The starting design is a helical minibinder of 74 residues that lies with its second helix against a bacterial dual OB-containing domain-containing protein.

Target sequence: MDIIVTDLTRFSINDKVCIAGIDVKLKQCIRPLPYIEKATCRKLKILPGAILEGKFSKPKSIDKPHTEDMNYDGLSFKGPCTSEEFESVLKASMYPSINKGFDCKVPAGMKLIPPDDPPSRSIITLKLNPSQIQIVQSSYNPKSLRLNIKDNDGRKYEYLSITDIGFYNLAVSKQKDPNYTDELNRYILSQKEVYLRIGLGRRYKNPNDGRDGFWIQINGIYTFPEFMTEVRTY

Starting binder sequence: LKDEYTYEETVNNPELLHPGRYNDSFIGRFVRVWALEDLEELKKEGKKIFKRSEIRKKVEEALDRTLESLYRYK

Backbone model:
Amino acid sequence: MDIIVTDLTRFSINDKVCIAGIDVKLKQCIRPLPYIEKATCRKLKILPGAILEGKFSKPKSIDKPHTEDMNYDGLSFKGPCTSEEFESVLKASMYPSINKGFDCKVPAGMKLIPPDDPPSRSIITLKLNPSQIQIVQSSYNPKSLRLNIKDNDGRKYEYLSITDIGFYNLAVSKQKDPNYTDELNRYILSQKEVYLRIGLGRRYKNPNDGRDGFWIQINGIYTFPEFMTEVRTY
Amino acid sequence: LKDEYTYEETVNNPELLHPGRYNDSFIGRFVRVWALEDLEELKKEGKKIFKRSEIRKKVEEALDRTLESLYRYK
């Protein structure tokens, strides 16, 4: 089975990465488990757009919303896809809004889904106009890039976490440049189309305010006709 | 333009790492990453300075590998 990697996300507390991709033939989302280390990612040439071959099987236990989880036996890099091929798999996995994609209503003023009625999927693709997103920098942590979204149903989400490892590494490399965030937003606005890979994290209870559930995160930000080549994944 | 660069200067210079005639942005990203990995390996072996021509040669080699991988898949 061949997948195009569409999600390459960091964890805040370890050197592992989360990979998700879309099956070239069936157009279904696959999240290989166990998670791999950044060093293994480098050896396997895994970037967004990598075509990976593997033998995927359903795990014995799958908990909602993370139904894309698959065990794998062997992963091998088969080559890069083109931008056209990448956009094609994004289009095949699109939903019109976050609420439609997760088949739920995210509670008003919130950016998480409560744990009591979890959705049946944890990753979606959302297509937006470039004017519907804005990268913002945390005033408390200059390494923390966040995303503001005006969804297609009119719903606004503010300060969504960007877990895309490429954006994280780029932000770290540019954190001393006061104009960097504006440059990113100008680049995005110069593009015709934006696709977001939007994921739900594993259940997390914020220790500071007790909010508990599946937090909305941005697994990938992709622009067309061009994707920013300065973005690094490692 | 300068004739010689450190690894760190090269990483921060996207014009130096452009894929030339092939302008697909996802292919171009793979070319950039692979060229930088080759330069980083040389840096780890003790090479501190790279000529512009050496950097461009690594980019062209990475492009050839990237296109070969793409062709072999099909």

Binder Phe26 and Phe30 rest on a largely nonpolar target surface that includes Leu47, Pro48, Phe77, Pro80, Phe86 and Phe227. At one end, binder Asp24 and Ser25 hydrogen-bond to target Ser83; at the other, binder Glu37 pairs with target Arg42 and Lys45. The binder's third helix reaches target Pro80, Ile51 and Asp2. All structures and effects described here are computed predictions, and none has been checked by experiment.

Round 1 introduces p.Phe26Val in the second helix, where the phenylalanine touches target Pro48, Gly49, Ser83, Phe86, Phe224 and Phe227. Predicted binding is stronger, and this variant becomes the working design. Valine keeps the backbone hydrogen bond to target Ser83 and adds Cys81 and Thr82, while binder Phe30 now reaches target Pro48. The smaller side chain may let the helix settle more closely.

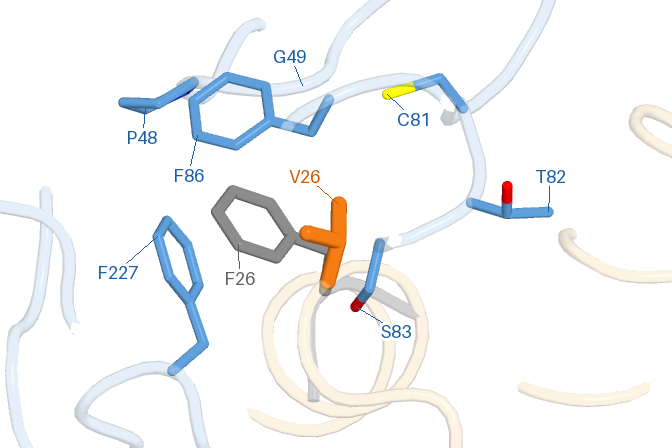
The p.Phe26Val site, with the old side chain in gray, the new in orange, and target residues including Cys81, Ser83 and Phe86 in blue. These views use one predicted model apiece and draw its polar contacts as dashes; the text counts only contacts that most of the models share.

Round 2 tests p.Asn12His in the first helix, where asparagine only grazes target Lys174. Predicted binding is essentially unchanged, and the substitution is not kept. Histidine brushes target Ser173 and Lys174, probably too lightly to matter.

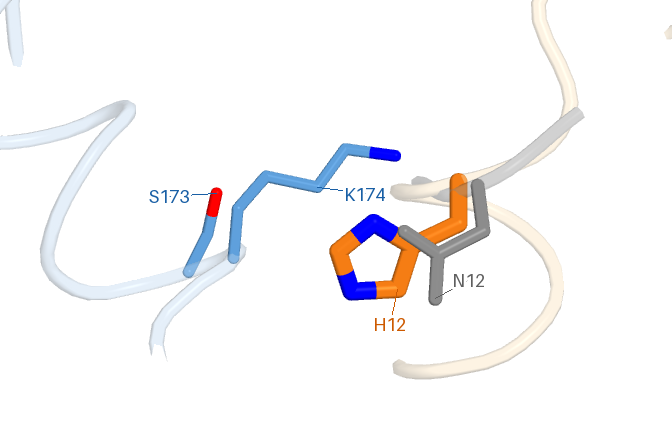
The p.Asn12His substitution beside target Ser173 and Lys174.

Round 3 combines p.Tyr7Phe and p.Ser25Lys. Binder Tyr7 has no lasting target contact, whereas Ser25 hydrogen-bonds to target Ser83 and the backbone of Phe227. The pair gives weaker predicted binding and is set aside. Lysine forms a salt bridge with target Glu226 but loses the bond to Phe227, and the new phenylalanine stays off the interface. The lost bond may contribute, although the two substitutions cannot be separated.

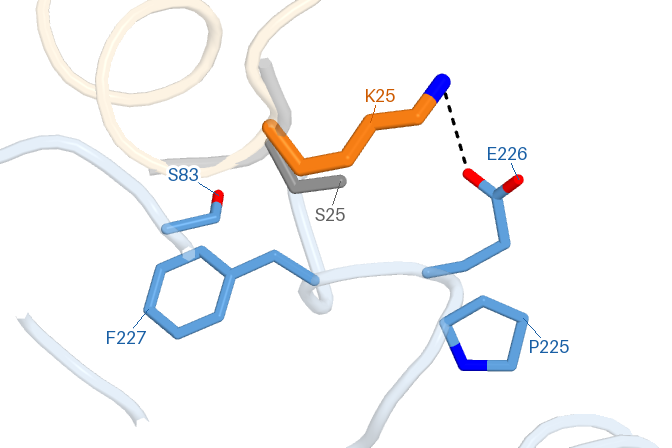
The p.Ser25Lys substitution with target Ser83, Glu226 and Phe227.

Round 4 pairs p.Arg29Ser in the second helix with p.Leu70Tyr in the third. The arginine lies against target Phe227 and Val231, and the leucine against Thr82. Predicted binding is much stronger, and both substitutions enter the working design. Serine meets target Thr229 and Arg232, while tyrosine covers Pro80 as well as Thr82. Removing a bulky positive residue near target Arg232 could help, as could laying an aromatic ring on proline, but neither is tested alone.

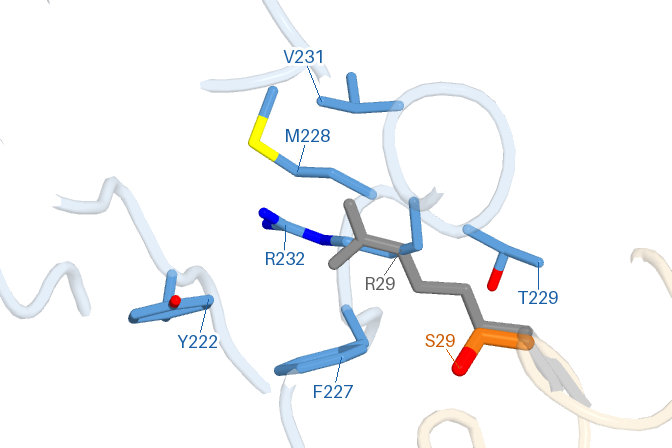
The p.Arg29Ser substitution among target Phe227, Thr229, Val231 and Arg232.

In round 5, p.Glu37Asp shortens the second-helix acid that pairs with target Arg42 and Lys45. There is little change in predicted binding, so glutamate stays. Aspartate holds both salt bridges and adds a hydrogen bond to target Tyr234, suggesting that either length can serve this basic patch.

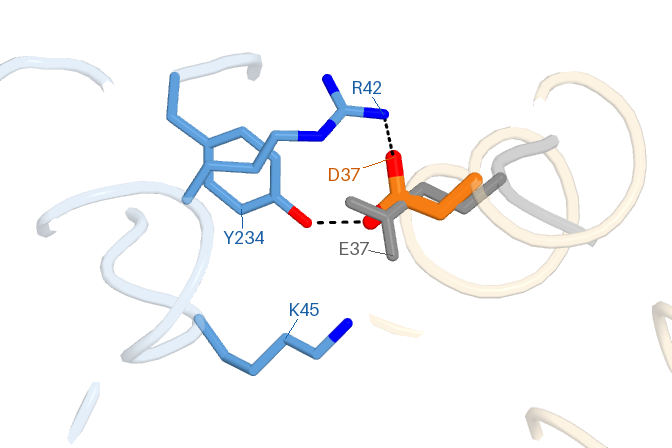
The p.Glu37Asp substitution with target Arg42, Lys45 and Tyr234.

Round 6 brings in p.Asn12Tyr and p.Thr66Trp. In the working design, the asparagine hydrogen-bonds to target Lys174 and the third-helix threonine touches target Pro80. Binding is predicted to be weaker, and neither is retained. Tyrosine spreads over target Leu170, Ser173, Lys174 and Glu230 without that bond, and tryptophan remains on Pro80. Binder Tyr70 loses target Thr82 and binder Glu37 loses target Arg42, so the added bulk at either site may shift the fit.

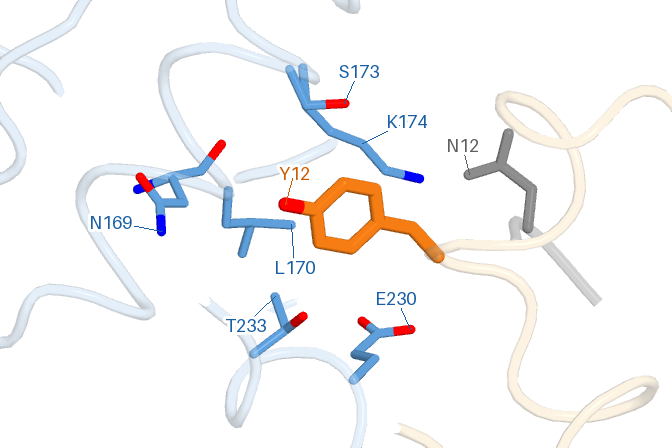
The p.Asn12Tyr substitution near target Leu170, Ser173, Lys174 and Glu230.

Round 7 applies p.Val26Phe, replacing the valine that contacts target Cys81, Thr82, Ser83, Phe86 and Phe227. Weaker predicted binding follows, and valine is kept. The ring returns to target Pro48, Gly49 and Phe224, and binder Phe30 loses its contact with target Pro48. This mirrors round 1 and suggests that the binder's two rings compete for space.

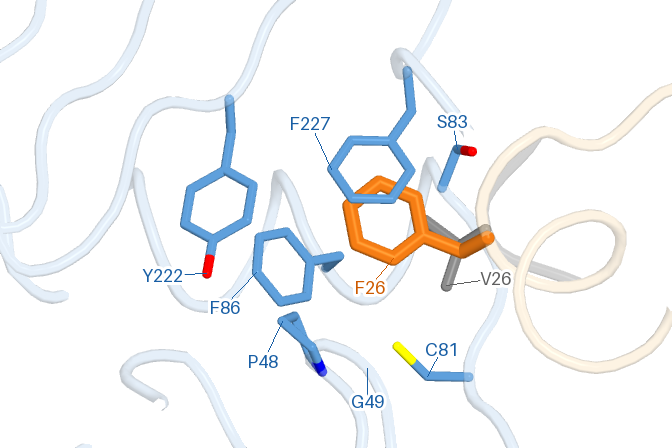
The p.Val26Phe substitution with target Pro48, Gly49, Ser83 and Phe86.

Round 8 joins p.Asn12His to p.Tyr73Gln. The asparagine bonds to target Lys174, while the tyrosine, late in the third helix, hydrogen-bonds to target Asp2 and leans on Ile51 and Lys78. Predicted binding holds about level, leaving the working design as it is. Histidine now bonds to target Glu230 and glutamine to the backbone of target Pro80, perhaps offsetting what is lost.

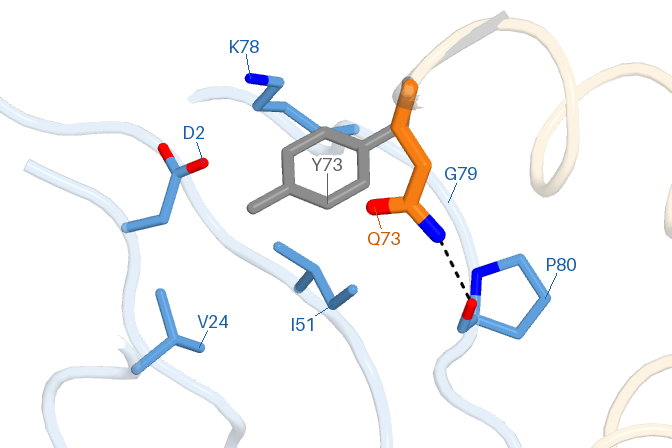
The p.Tyr73Gln substitution near target Asp2, Ile51, Lys78 and Pro80.

Round 9 places p.Asn13Phe in a binder loop, at a position with no persistent target contact. The variant is comparable in predicted binding and is not carried forward. Phenylalanine also finds no steady partner, which probably explains the indifference.

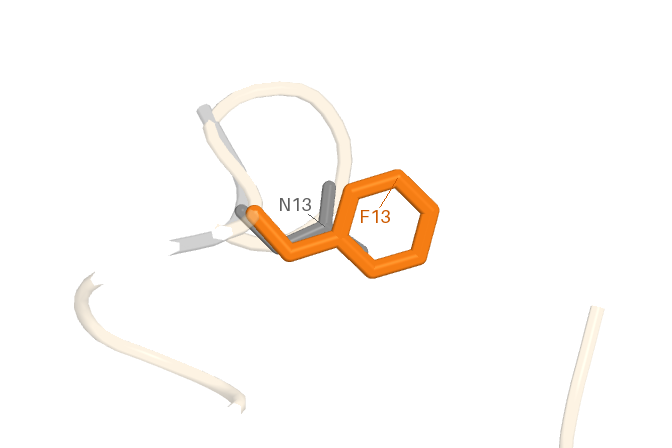
The p.Asn13Phe substitution, with no target residue close enough to be drawn.

In round 10, p.Tyr73Arg replaces the ring that meets target Asp2, Ile51 and Lys78. Predicted binding scarcely moves, and tyrosine remains. Arginine still touches target Ile51 and trades the Asp2 hydrogen bond for a salt bridge with Glu85. This edge of the target seems to offer several roughly equivalent polar partners.

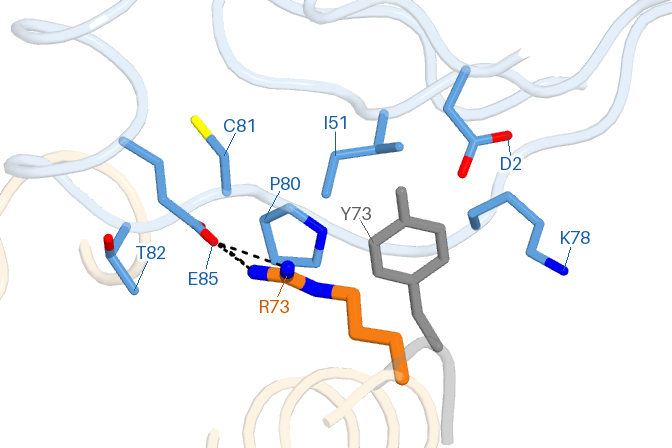
The p.Tyr73Arg substitution with target Asp2, Ile51, Lys78 and Glu85.

Round 11 examines p.Ser69His in the third helix, where serine skims target Lys78, Gly79 and Pro80. No clear difference in predicted binding emerges, so serine stays. Histidine rests on target Phe77 and Gly79, but the closer contact brings no evident benefit.

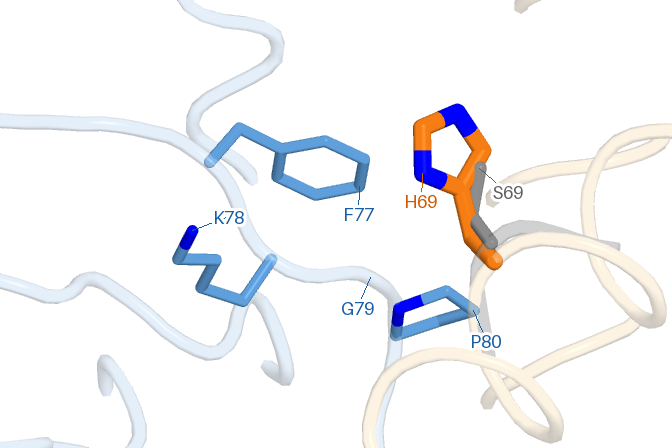
The p.Ser69His substitution alongside target Phe77, Lys78, Gly79 and Pro80.

Round 12 couples p.Ser29Arg with p.Phe30Ile. The serine touches target Thr229 and Arg232, and the phenylalanine spans target Leu47, Pro48, Gly49, Ala50, Phe77 and Pro80. Predicted binding is much weaker, and both are discarded. The variant cannot be placed reliably on the target, so its contacts are unknown. Isoleucine may cover the nonpolar patch poorly and arginine may crowd or repel target Arg232, but their shares are unresolved.

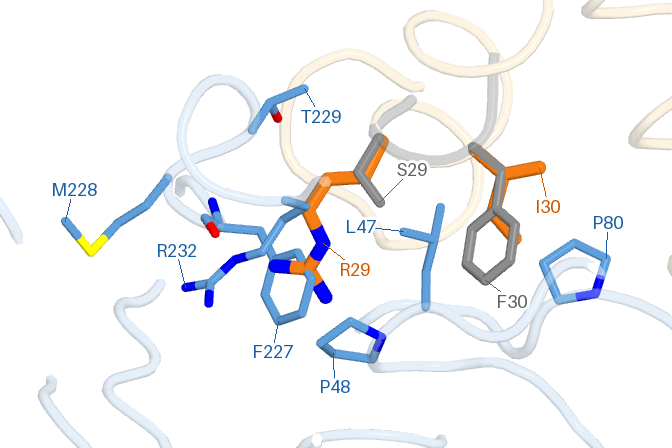
The p.Ser29Arg and p.Phe30Ile variant laid onto the working design's pose, near target Leu47, Pro48, Pro80, Phe227 and Arg232.

Round 13 makes p.Arg32Tyr in the second helix, where arginine lies against target Glu230. The result is weaker predicted binding, and arginine is retained. Tyrosine touches both Thr229 and Glu230 of the target, so the contacts alone do not explain the decline. Loss of a positive charge near the glutamate is one possibility.

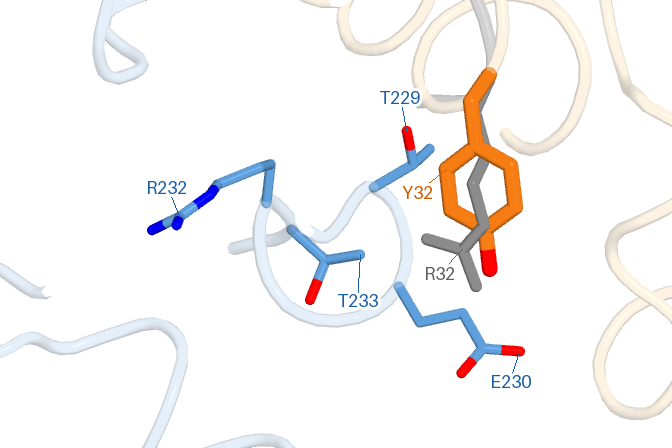
The p.Arg32Tyr substitution with target Thr229, Glu230, Arg232 and Thr233.

Round 14 tests p.Thr66Val, at the threonine resting on target Pro80. Predicted binding becomes stronger, and valine joins the working design. It touches the same proline with a similar shape, but has a methyl group in place of the hydroxyl, which probably suits the nonpolar ring better.

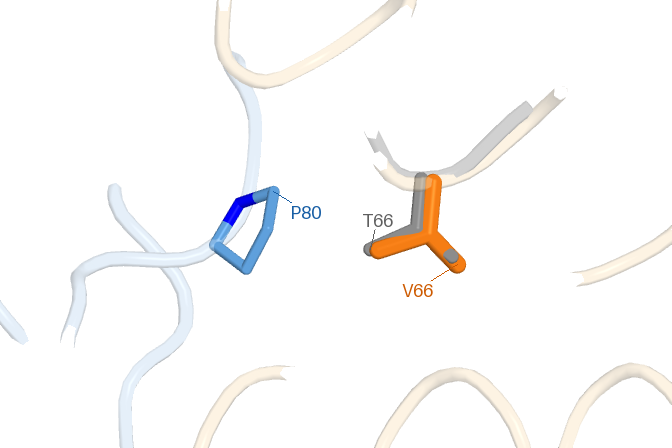
The p.Thr66Val substitution beside target Pro80.

Round 15 combines p.Ser25Tyr and p.Val33Trp in the second helix. The serine hydrogen-bonds to target Ser83 and Phe227, and the valine touches target Leu47 and Tyr234. Predicted binding is about the same, and neither is adopted. Tyrosine gives up the side-chain hydrogen bonds for contact with target Pro225, Glu226 and Thr229. Tryptophan adds target Lys45 and Thr233, while binder Glu37 loses its salt bridge to that lysine. Gains and losses may cancel.

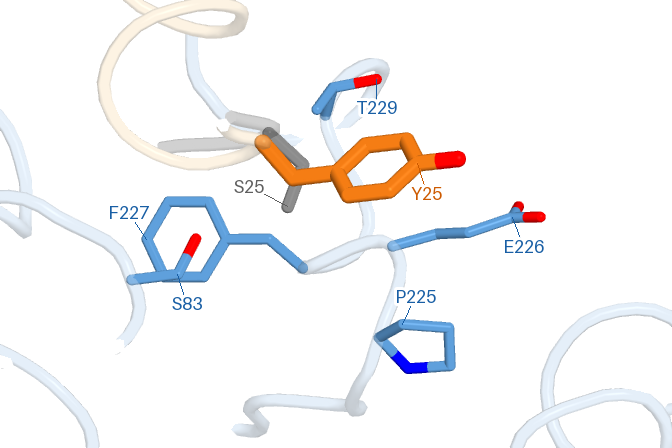
The p.Ser25Tyr substitution among target Ser83, Pro225, Glu226, Phe227 and Thr229.

In round 16, p.Ser25Val removes the hydroxyl that bonds to target Ser83 and the Phe227 backbone. The change is roughly neutral for predicted binding, and serine is kept. Valine lies against target Glu226 and Phe227, and binder Val26 loses its backbone bond to target Ser83. Nonpolar contact appears able to compensate, so a lost hydrogen bond alone is unlikely to explain round 3.

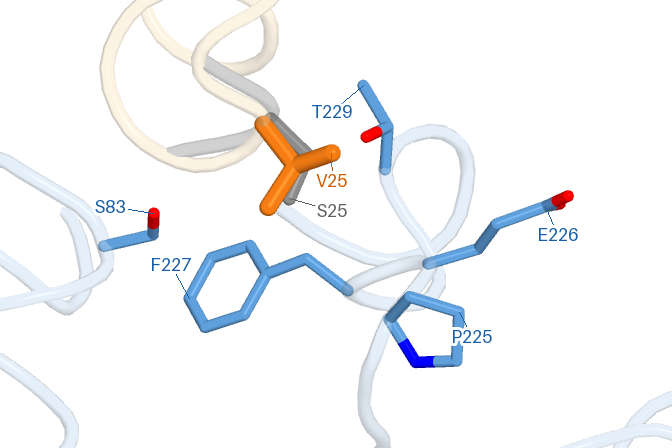
The p.Ser25Val substitution with target Ser83, Glu226 and Phe227.

The best design overall is the working design from round 14, carrying p.Phe26Val, p.Arg29Ser, p.Thr66Val and p.Leu70Tyr. Its predicted binding is much stronger than that of the starting design, and its interface is modelled with confidence.

Final binder sequence: LKDEYTYEETVNNPELLHPGRYNDSVIGSFVRVWALEDLEELKKEGKKIFKRSEIRKKVEEALDRVLESYYRYK

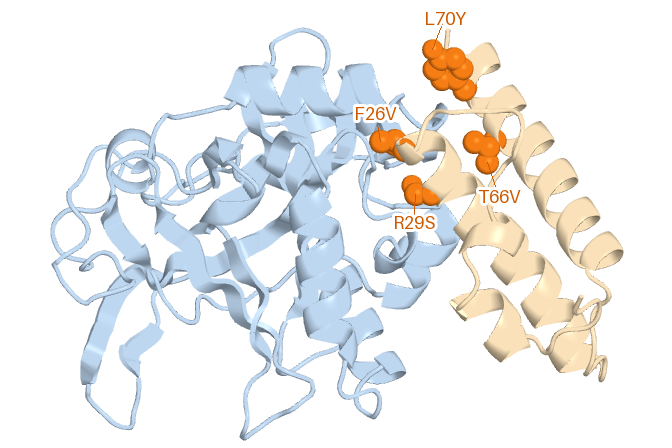
The whole final complex, with the target in pale blue, the binder in pale orange and the side chains that differ from the start as orange spheres.

Against this target, the predictions favor a second helix whose nonpolar side chains match the space available. Valine is preferred to phenylalanine at binder position 26, next to target Cys81 and Ser83, while binder Phe30, Val33 and Trp34 cover the surface around target Leu47 and Phe77. On the third helix, valine is preferred to threonine at position 66, over target Pro80. A small serine at binder position 29 and an aromatic tyrosine at 70 are favored as a pair.

Polar contacts frame this core in the models: binder Asp24 and Ser25 meet target Ser83, an acid of either length at binder position 37 meets target Arg42 and Lys45, and binder Arg32 sits by target Glu230. Binder positions 13, 69 and 73 tolerate the replacements tried, as position 12 does histidine and position 25 valine, without gain. The predictions argue against phenylalanine at binder position 26, tyrosine at 32, and the binder combinations of Phe7 with Lys25, Tyr12 with Trp66 and, above all, Arg29 with Ile30.